Interviewer: The site on this Latescibacteria metal-sulfur cluster assembly factor mixes greasy helical surface with exposed acids and a loop. How does an antibody satisfy them all?

The target is: MGKDKRNLGDLRHRVLERLKGVQDPELKTDVVSLGLIRELSVDEGGRVHIVFRPTSPLCPLAFKIALDIREAAEEVEGVREVEVEAVDFLWANQLRAFLKGAREDGLT

The starting Fv is: VH: DVQLQQSGAELVRPGASVKLSCKASGYLFAKNAMHWVKQTPVHGLEWIGAINAGRGKTAYSQKFKGKATKTADKSSSTAYMELRSLTSEDSAVYYCTIRARGVLGLYYWGQGTLVTVSS VL: DIVMTQSPKSMSMSVGERVTLSCKASENINKNLSWYQQKPEQSPKLLIYGAALRATGVPDRFTGSGSATDFTLTLSSVQAEDLADYYCGQRYKRPFTFGAGTKLELK

Folding the sequences together gives this model.
């Protein structure tokens, strides 16, 4: 049925390692090293929830960073669904809608 | 590097059918949908629909249901679109197109296939 | 279906002029708006996605802005190579739809 906590920790670790490949376009440094990843959780169904904090509340590139985070996490074996949210971001609701509206519901 | 190579121009009679192809290279066929877009001078760009071969899913604009049928062959990385019961209104350039990783627009485009329906 | 309305239909400009193109959606599409350039006898080329994000290799004289229903594409200084048709398109809700286009011509 599910995997034990060790297997979930392994999946979380592999997702975190993949996120090190996501760069902030302006700072040329990955989002993990910058401390932008505030929450990362996984469950036995392969659902991943990621919360990141943009470098500023008005960061115009937060939409691109969120897309890159989602796609990097989706590449990890065992991940079936990824949800990305932003905190301390004035456009957090628009970001949520942007990511949902861009999803093709199984066409992608 | 992604390339989309479409089949050559078609000159066909009204009432006939035509099957267009789009061969992808450098594209992860199972991970992304292939979209089809019609272009005419009168109507501009019109989204016909999409197929995700890896998930076995399709979507069509209601306008093109019954006109267009999309299939795909994963082993050859080729998408197909059949247009049936052709009329002069089907004369157009037809594109296949996909998004790129991390891009939420249609980034890679085939060269287009001109279909001319002539009596 | 979400109707995308572009204006103007065409525009004649001189090299170096600032151009602003309009795209309006019939309902809220958030920031899920792309801009495409199409030169004669070529396939469309993605310029902008997410209302304001430039695709790779697109010159920074192209700036997208807007949200919800009102969007603009601005060329800060038009070049001869920018002669083309420009389309907006939404991928917020199926069926995905495009505007009718704006033709940019040189005087």
């Amino acid at each position: 049925m599910g995997k034990d906590k060790r297997n979930l920790g392994d999946l979380r670790h592999r997702v975190l390692e993949r996120l090190k490949g996501v760069q902030d376009p302006e700072l040329k440094t990955d989002v993990v090293s910058l401390g932008l990843i505030r929450e990362l959780s996984v469950d036995e169904g392969g659902r991943v929830h990621i919360v990141f904090r943009p470098t500023s509340p008005l960061c115009p590139l937060a939409f691109k960073i969120a897309l890159d985070i989602r796609e990097a996490a989706e590449e990890v074996e065992g991940v079936r669904e990824v949800e990305v949210e932003a905190v301390d971001f004035l456009w957090a609701n628009q970001l949520r809608a942007f990511l949902k509206g861009a999803r093709e519901d199984g066409l992608t | 590097d992604v390339q989309l190579q479409q089949s050559g121009a078609e000159l066909v009679r009204p009432g006939a059918s035509v099957k267009l192809s789009c061969k992808a290279s450098g594209y992860l066929f199972a991970k992304n949908a292939m979209h089809w877009v019609k272009q005419t001078p009168v109507h501009g760009l019109e989204w016909i629909g999409a197929i995700n071969a890896g998930r076995g899913k399709t979507a069509y604009s209601q306008k093109f249901k019954g006109k267009a049928t999309k299939t795909a062959d994963k082993s050859s990385s080729t998408a197909y679109m059949e247009l049936r019961s052709l009329t002069s209104e089907d004369s157009a350039v037809y594109y296949c197109t996909i998004r790129a990783r991390g891009v939420l627009g249609l980034y890679y485009w085939g060269q287009g296939t001109l279909v001319t329906v002539s009596s | 279906d979400i109707v995308m309305t572009q204006s103007p239909k065409s525009m004649s400009m001189s090299v170096g002029e600032r151009v602003t193109l309009s795209c309006k959606a019939s309902e809220n599409i958030n920031k899920n708006l792309s801009w495409y350039q199409q030169k004669p006898e070529q396939s469309p080329k993605l310029l902008i996605y997410g209302a304001a994000l430039r695709a790779t290799g697109v010159p920074d004289r192209f700036t997208g802005s807007g949200s919800a229903t009102d969007f603009t594409l601005t060329l800060s200084s038009v070049q001869a190579e920018d002669l083309a048709d420009y389309y907006c398109g939404q991928r917020y809700k199926r069926p995905f739809t495009f505007g009718a286009g704006t033709k940019l011509e040189l005087k």

Designer: It has to cover nonpolar patches without stranding charges. Every structure and outcome here is computed, with no measurement behind it. H: and L: mark the antibody's heavy and light chains, each numbered sequentially; unprefixed residues are the target's.

Interviewer: How would binding shift with H:Thr58Leu, H:Arg99Lys and L:Arg91Tyr?

Designer: It would probably weaken sharply, with no reliable pose. H:Arg99 and L:Arg91 form salt bridges with Glu71 and Glu104, while H:Thr58 grazes Leu107. Disturbing both bridges may be costly, but no swap is isolated.

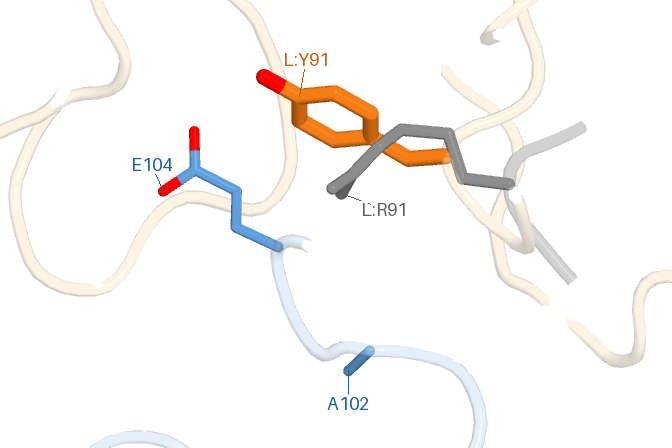
L:Arg91Tyr near Ala102 and Glu104, with the old side chain gray, the new orange and target residues blue. Throughout, dashed lines are the polar contacts of just the one model drawn; the discussion ignores those that don't recur across predictions.

Interviewer: How would H:Leu104Ser, L:Tyr92Asn and L:Lys93Ser change engagement?

Designer: Predicted engagement collapses, leaving no dependable pose. H:Leu104 rests on Leu67, Phe98 and Ala102, and L:Tyr92 on Gly101; L:Lys93 has no stable contact. Small polar replacements may cover that surface poorly.

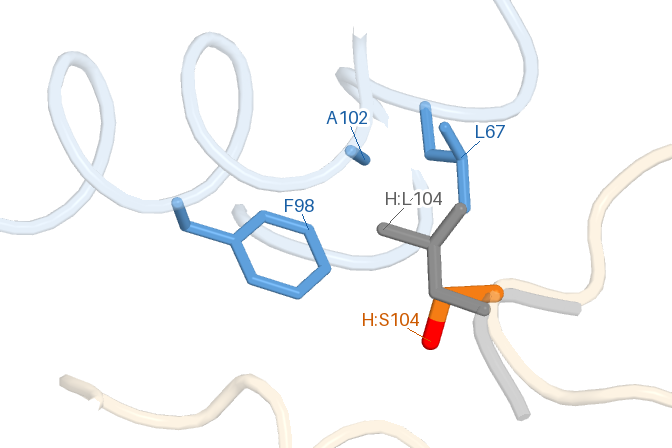
H:Leu104Ser near Leu67, Phe98 and Ala102.

Interviewer: Should L:Leu53Val, L:Arg91Phe and L:Tyr92Phe go into affinity maturation?

Designer: No; they seem to undermine binding severely, and the model cannot place the antibody confidently. The original residues touch Lys64, Glu104 and Gly101, respectively. Phenylalanine at L:91 offers Glu104 no polar partner, one possible cause.

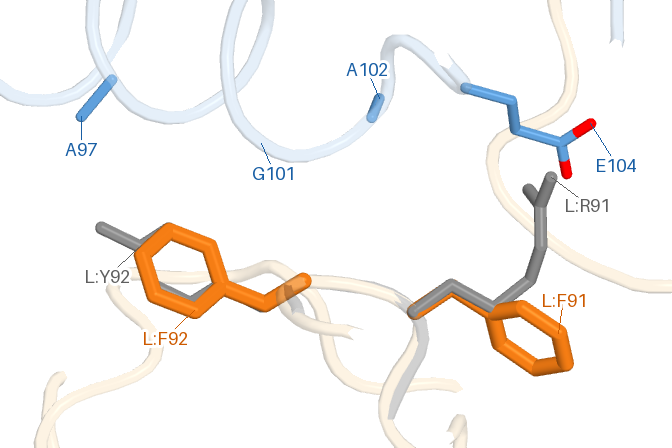
L:Tyr92Phe and L:Arg91Phe overlaid on the earlier pose, near Ala97, Gly101 and Glu104.

Interviewer: Should I prioritize L:Lys31Phe, L:Arg91Tyr and L:Tyr92Phe?

Designer: Yes; predicted binding rises, making this the best design so far. L:Phe31 keeps Phe63 and adds Gln94, L:Tyr91 replaces the Glu104 salt bridge with a hydrogen bond, and L:Phe92 shifts from Gly101 to Ala97. Added nonpolar packing may help, though credit is shared. L:Arg91Tyr also appears in the first candidate, so its company evidently matters.

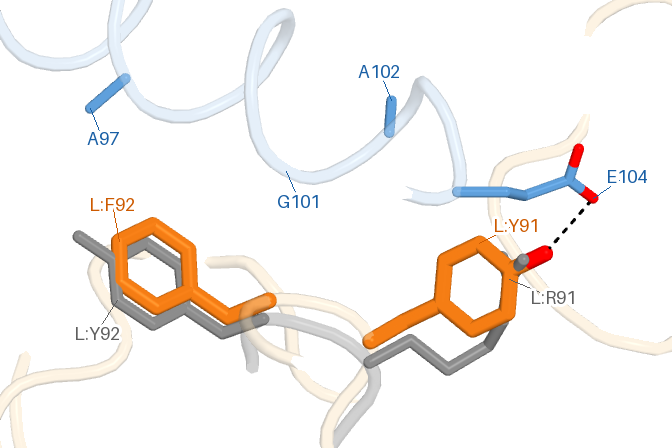
L:Arg91Tyr and L:Tyr92Phe near Ala97, Gly101 and Glu104.

Interviewer: How would binding shift with L:Asn30Glu?

Designer: It would likely weaken drastically, with no trustworthy pose. L:Asn30, in CDR-L1, hydrogen-bonds to the backbone of Gln94. Glutamate cannot donate such a bond, and its charge may be unwelcome there.

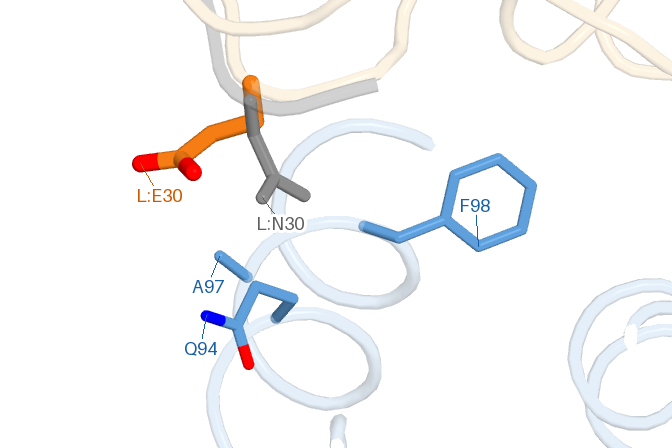
L:Asn30Glu near Gln94, Ala97 and Phe98.

Interviewer: What would H:Gly102Arg do to engagement?

Designer: It weakens in the model. This CDR-H3 glycine hydrogen-bonds to Glu71 through its backbone, whereas arginine merely leans on that acid, without a salt bridge. Glycine probably permits the closer approach.

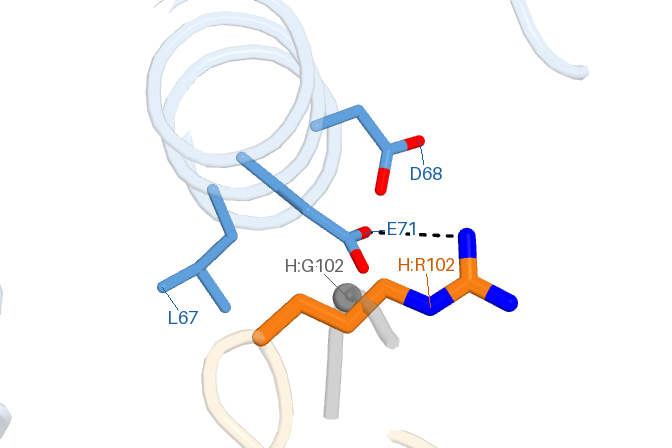
H:Gly102Arg near Leu67, Asp68 and Glu71.

Interviewer: Do H:Ala33Arg, H:Arg101Ser and L:Phe31Trp belong in the maturation round?

Designer: No; binding seems badly undermined, and no convincing pose emerges. H:Ala33 sits against Leu107 and L:Phe31 against Phe63 and Gln94, so larger residues could crowd them. Serine also cannot replace H:Arg101's salt bridge with Glu75.

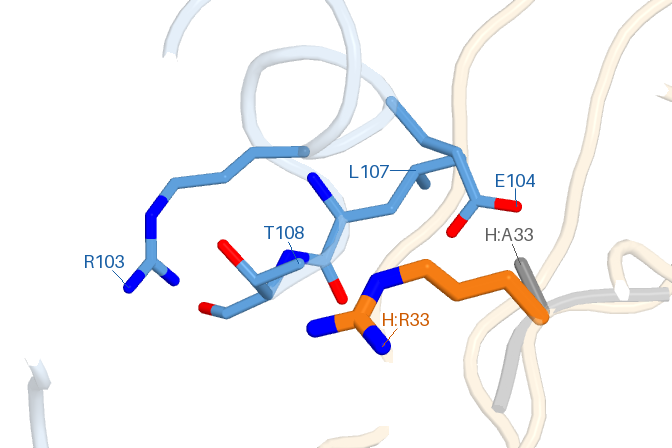
H:Ala33Arg overlaid on the earlier pose, near Glu104, Leu107 and Thr108.

Interviewer: Is H:Leu104Ala a priority?

Designer: Yes; computed binding rises, and it joins the best design so far. Alanine retains leucine's contacts with Phe98 and Ala102. Elsewhere, H:Lys57 and H:Arg99 gain hydrogen bonds to the backbones of Gly106 and Ala102, and L:Phe31 reaches Trp91. Less bulk may let the antibody settle better.

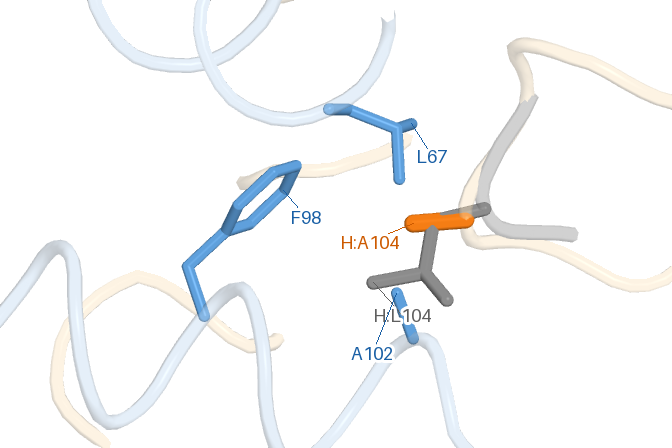
H:Leu104Ala near Leu67, Phe98 and Ala102.

Interviewer: How would binding respond to H:Lys31Tyr, H:Ala104Ile and L:Asn30Ser?

Designer: It would probably weaken greatly. Isoleucine adds contact with Leu67, and serine trades packing on Gln94 and Ala97 for a hydrogen bond to Gln94's backbone. H:31 goes from marginal contact to nothing steady. The new H:Lys57 and H:Arg99 bonds vanish, which fits bulk at H:104 being unhelpful, without proving it.

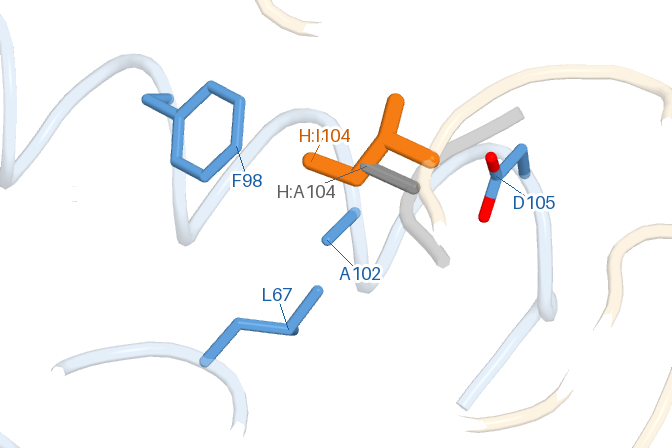
H:Ala104Ile near Leu67, Phe98 and Ala102.

Interviewer: How would H:Tyr107His change engagement?

Designer: It is predicted to weaken. Neither residue steadily touches the target, so direct contacts don't explain it. H:Ala104 loses Ala102 and H:Lys57 loses Gly106, suggesting the tyrosine supports CDR-H3's positioning.

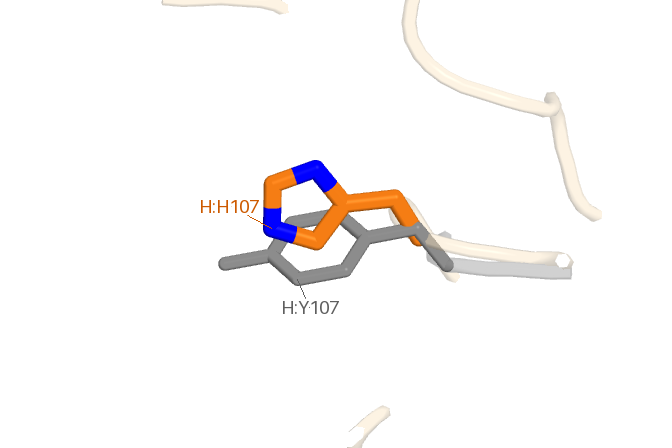
H:Tyr107His, with no target residue close enough to draw.

Interviewer: Should H:Tyr107Glu, L:Lys93Ser and L:Phe96Tyr go into maturation?

Designer: No; they seem to undermine binding. H:107 still makes no steady contact, and L:93 loses its faint touch on Asp105. L:Phe96 lies against Glu104 and Asp105, while tyrosine only brushes Gly101. Any of these could contribute.

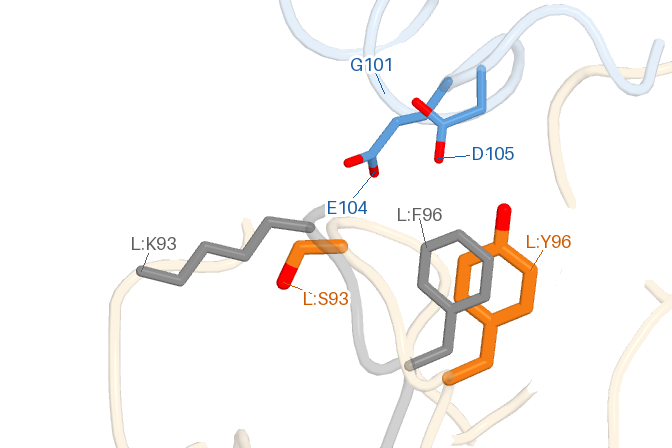
L:Phe96Tyr and L:Lys93Ser near Gly101, Glu104 and Asp105.

Interviewer: Should I prioritize L:Phe96Val?

Designer: No; predicted binding falls. Valine, presumably too short, loses the ring's contacts with Glu104 and Asp105. Its CDR-L3 neighbour L:Arg94 also loses a backbone hydrogen bond to Asp105.

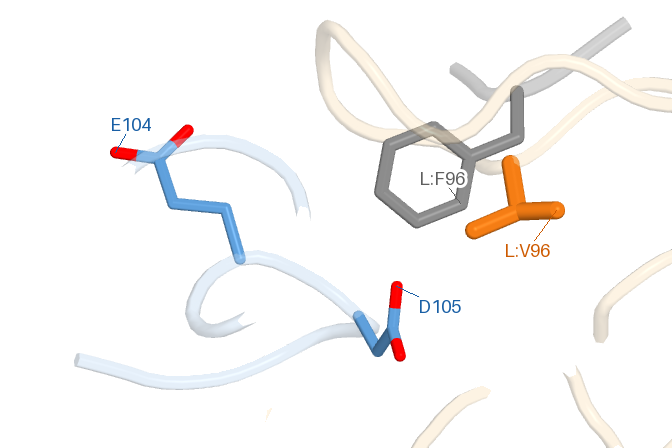
L:Phe96Val near Glu104 and Asp105.

Interviewer: How would binding shift with H:Arg101Gly?

Designer: It would likely weaken. The Glu75 salt bridge disappears, and glycine scarcely reaches Glu71. H:Arg99 loses its bridge to Glu71 too, so this arginine may anchor CDR-H3 along the acidic helix.

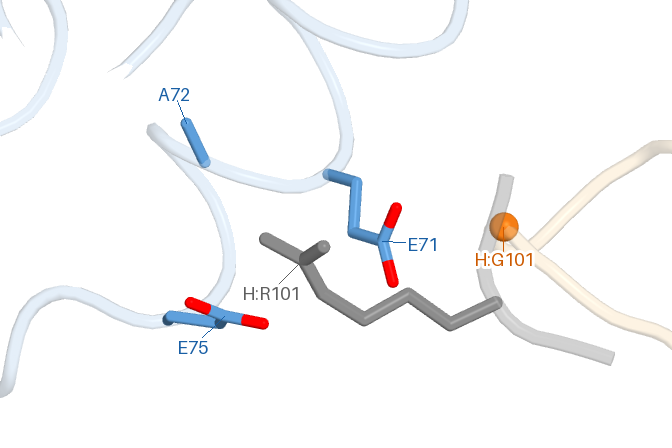
H:Arg101Gly near Glu71, Ala72 and Glu75.

Interviewer: How would H:Arg55Leu, H:Arg99Lys and L:Asn30Lys change engagement?

Designer: Modelled engagement strengthens, and all three are carried forward. H:Leu55 still touches Thr108, and L:Lys30 still meets Gln94 and Ala97. H:Lys99 keeps the Glu71 bridge but gives up the Glu104 bridge and the Ala102 hydrogen bond, while L:Asn32 gains a bond to Phe98's backbone. These contacts don't clearly explain the gain or single out a swap.

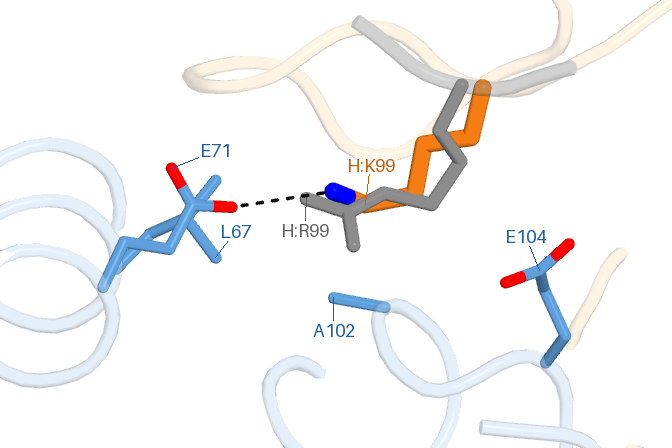
H:Arg99Lys near Glu71, Ala102 and Glu104.

Interviewer: Should H:Ala33Lys, L:Leu53Asp and L:Phe96Asp enter maturation?

Designer: No; expected binding drops steeply, without a credible pose. Aspartates replace L:Leu53 against Lys64 and Phe98, and L:Phe96 against Glu104 and Asp105, probably sacrificing packing and, at L:96, adding repulsion. Lysine may also crowd the loop that H:Ala33 only skims.

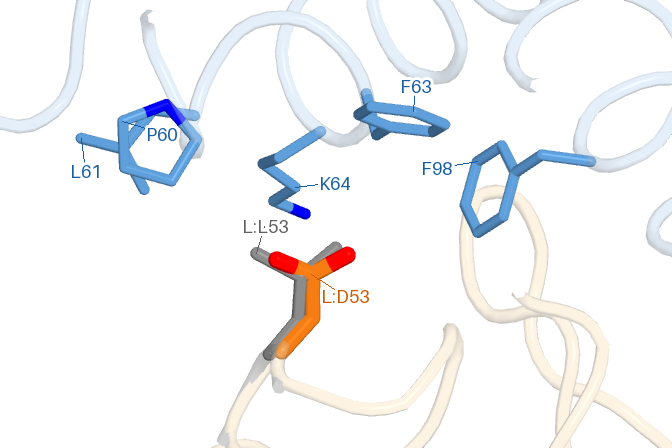
L:Leu53Asp overlaid on the earlier pose, near Phe63, Lys64 and Phe98.

Interviewer: Which design is best overall?

Designer: The one carrying H:Arg55Leu, H:Arg99Lys, H:Leu104Ala, L:Asn30Lys, L:Lys31Phe, L:Arg91Tyr and L:Tyr92Phe. Its modelled interface is confident, and it is predicted to bind far better than the start.

Its sequence is: VH: DVQLQQSGAELVRPGASVKLSCKASGYLFAKNAMHWVKQTPVHGLEWIGAINAGLGKTAYSQKFKGKATKTADKSSSTAYMELRSLTSEDSAVYYCTIKARGVAGLYYWGQGTLVTVSS VL: DIVMTQSPKSMSMSVGERVTLSCKASENIKFNLSWYQQKPEQSPKLLIYGAALRATGVPDRFTGSGSATDFTLTLSSVQAEDLADYYCGQYFKRPFTFGAGTKLELK

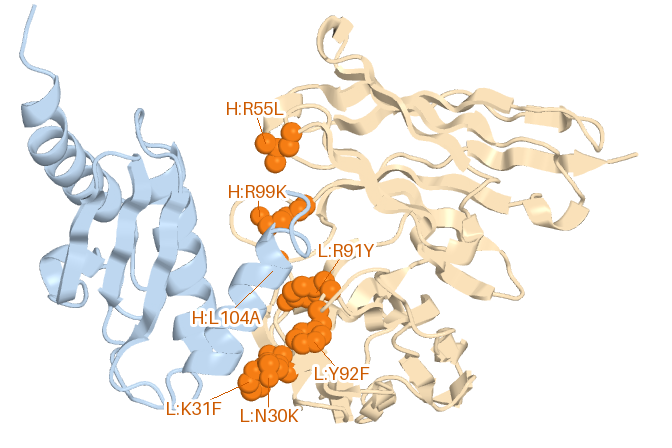
The final complex, with the target pale blue, the antibody pale orange and changed side chains as orange spheres.

Interviewer: What does this target want from a binder?

Designer: The predictions favor positive charges at H:99 and H:101 facing Glu71 and Glu75, glycine at H:102 for backbone bonding, and a small nonpolar residue at H:104 against Phe98 and Ala102. Along the target's loop, H:His35 bonds to Glu104, H:Asn52 and H:Lys57 hold the backbone, L:Arg94 pairs with Asp105, and L:96 needs phenylalanine's ring. Aromatics at L:31, L:91 and L:92 cover the helical surface, though their support comes as a group.

The predictions argue against glutamate at L:30 and against replacing H:Tyr107, despite its lack of contact. Less certainly, because those swaps come with others, they disfavor long charged residues at H:33 and acids at L:53 or L:96.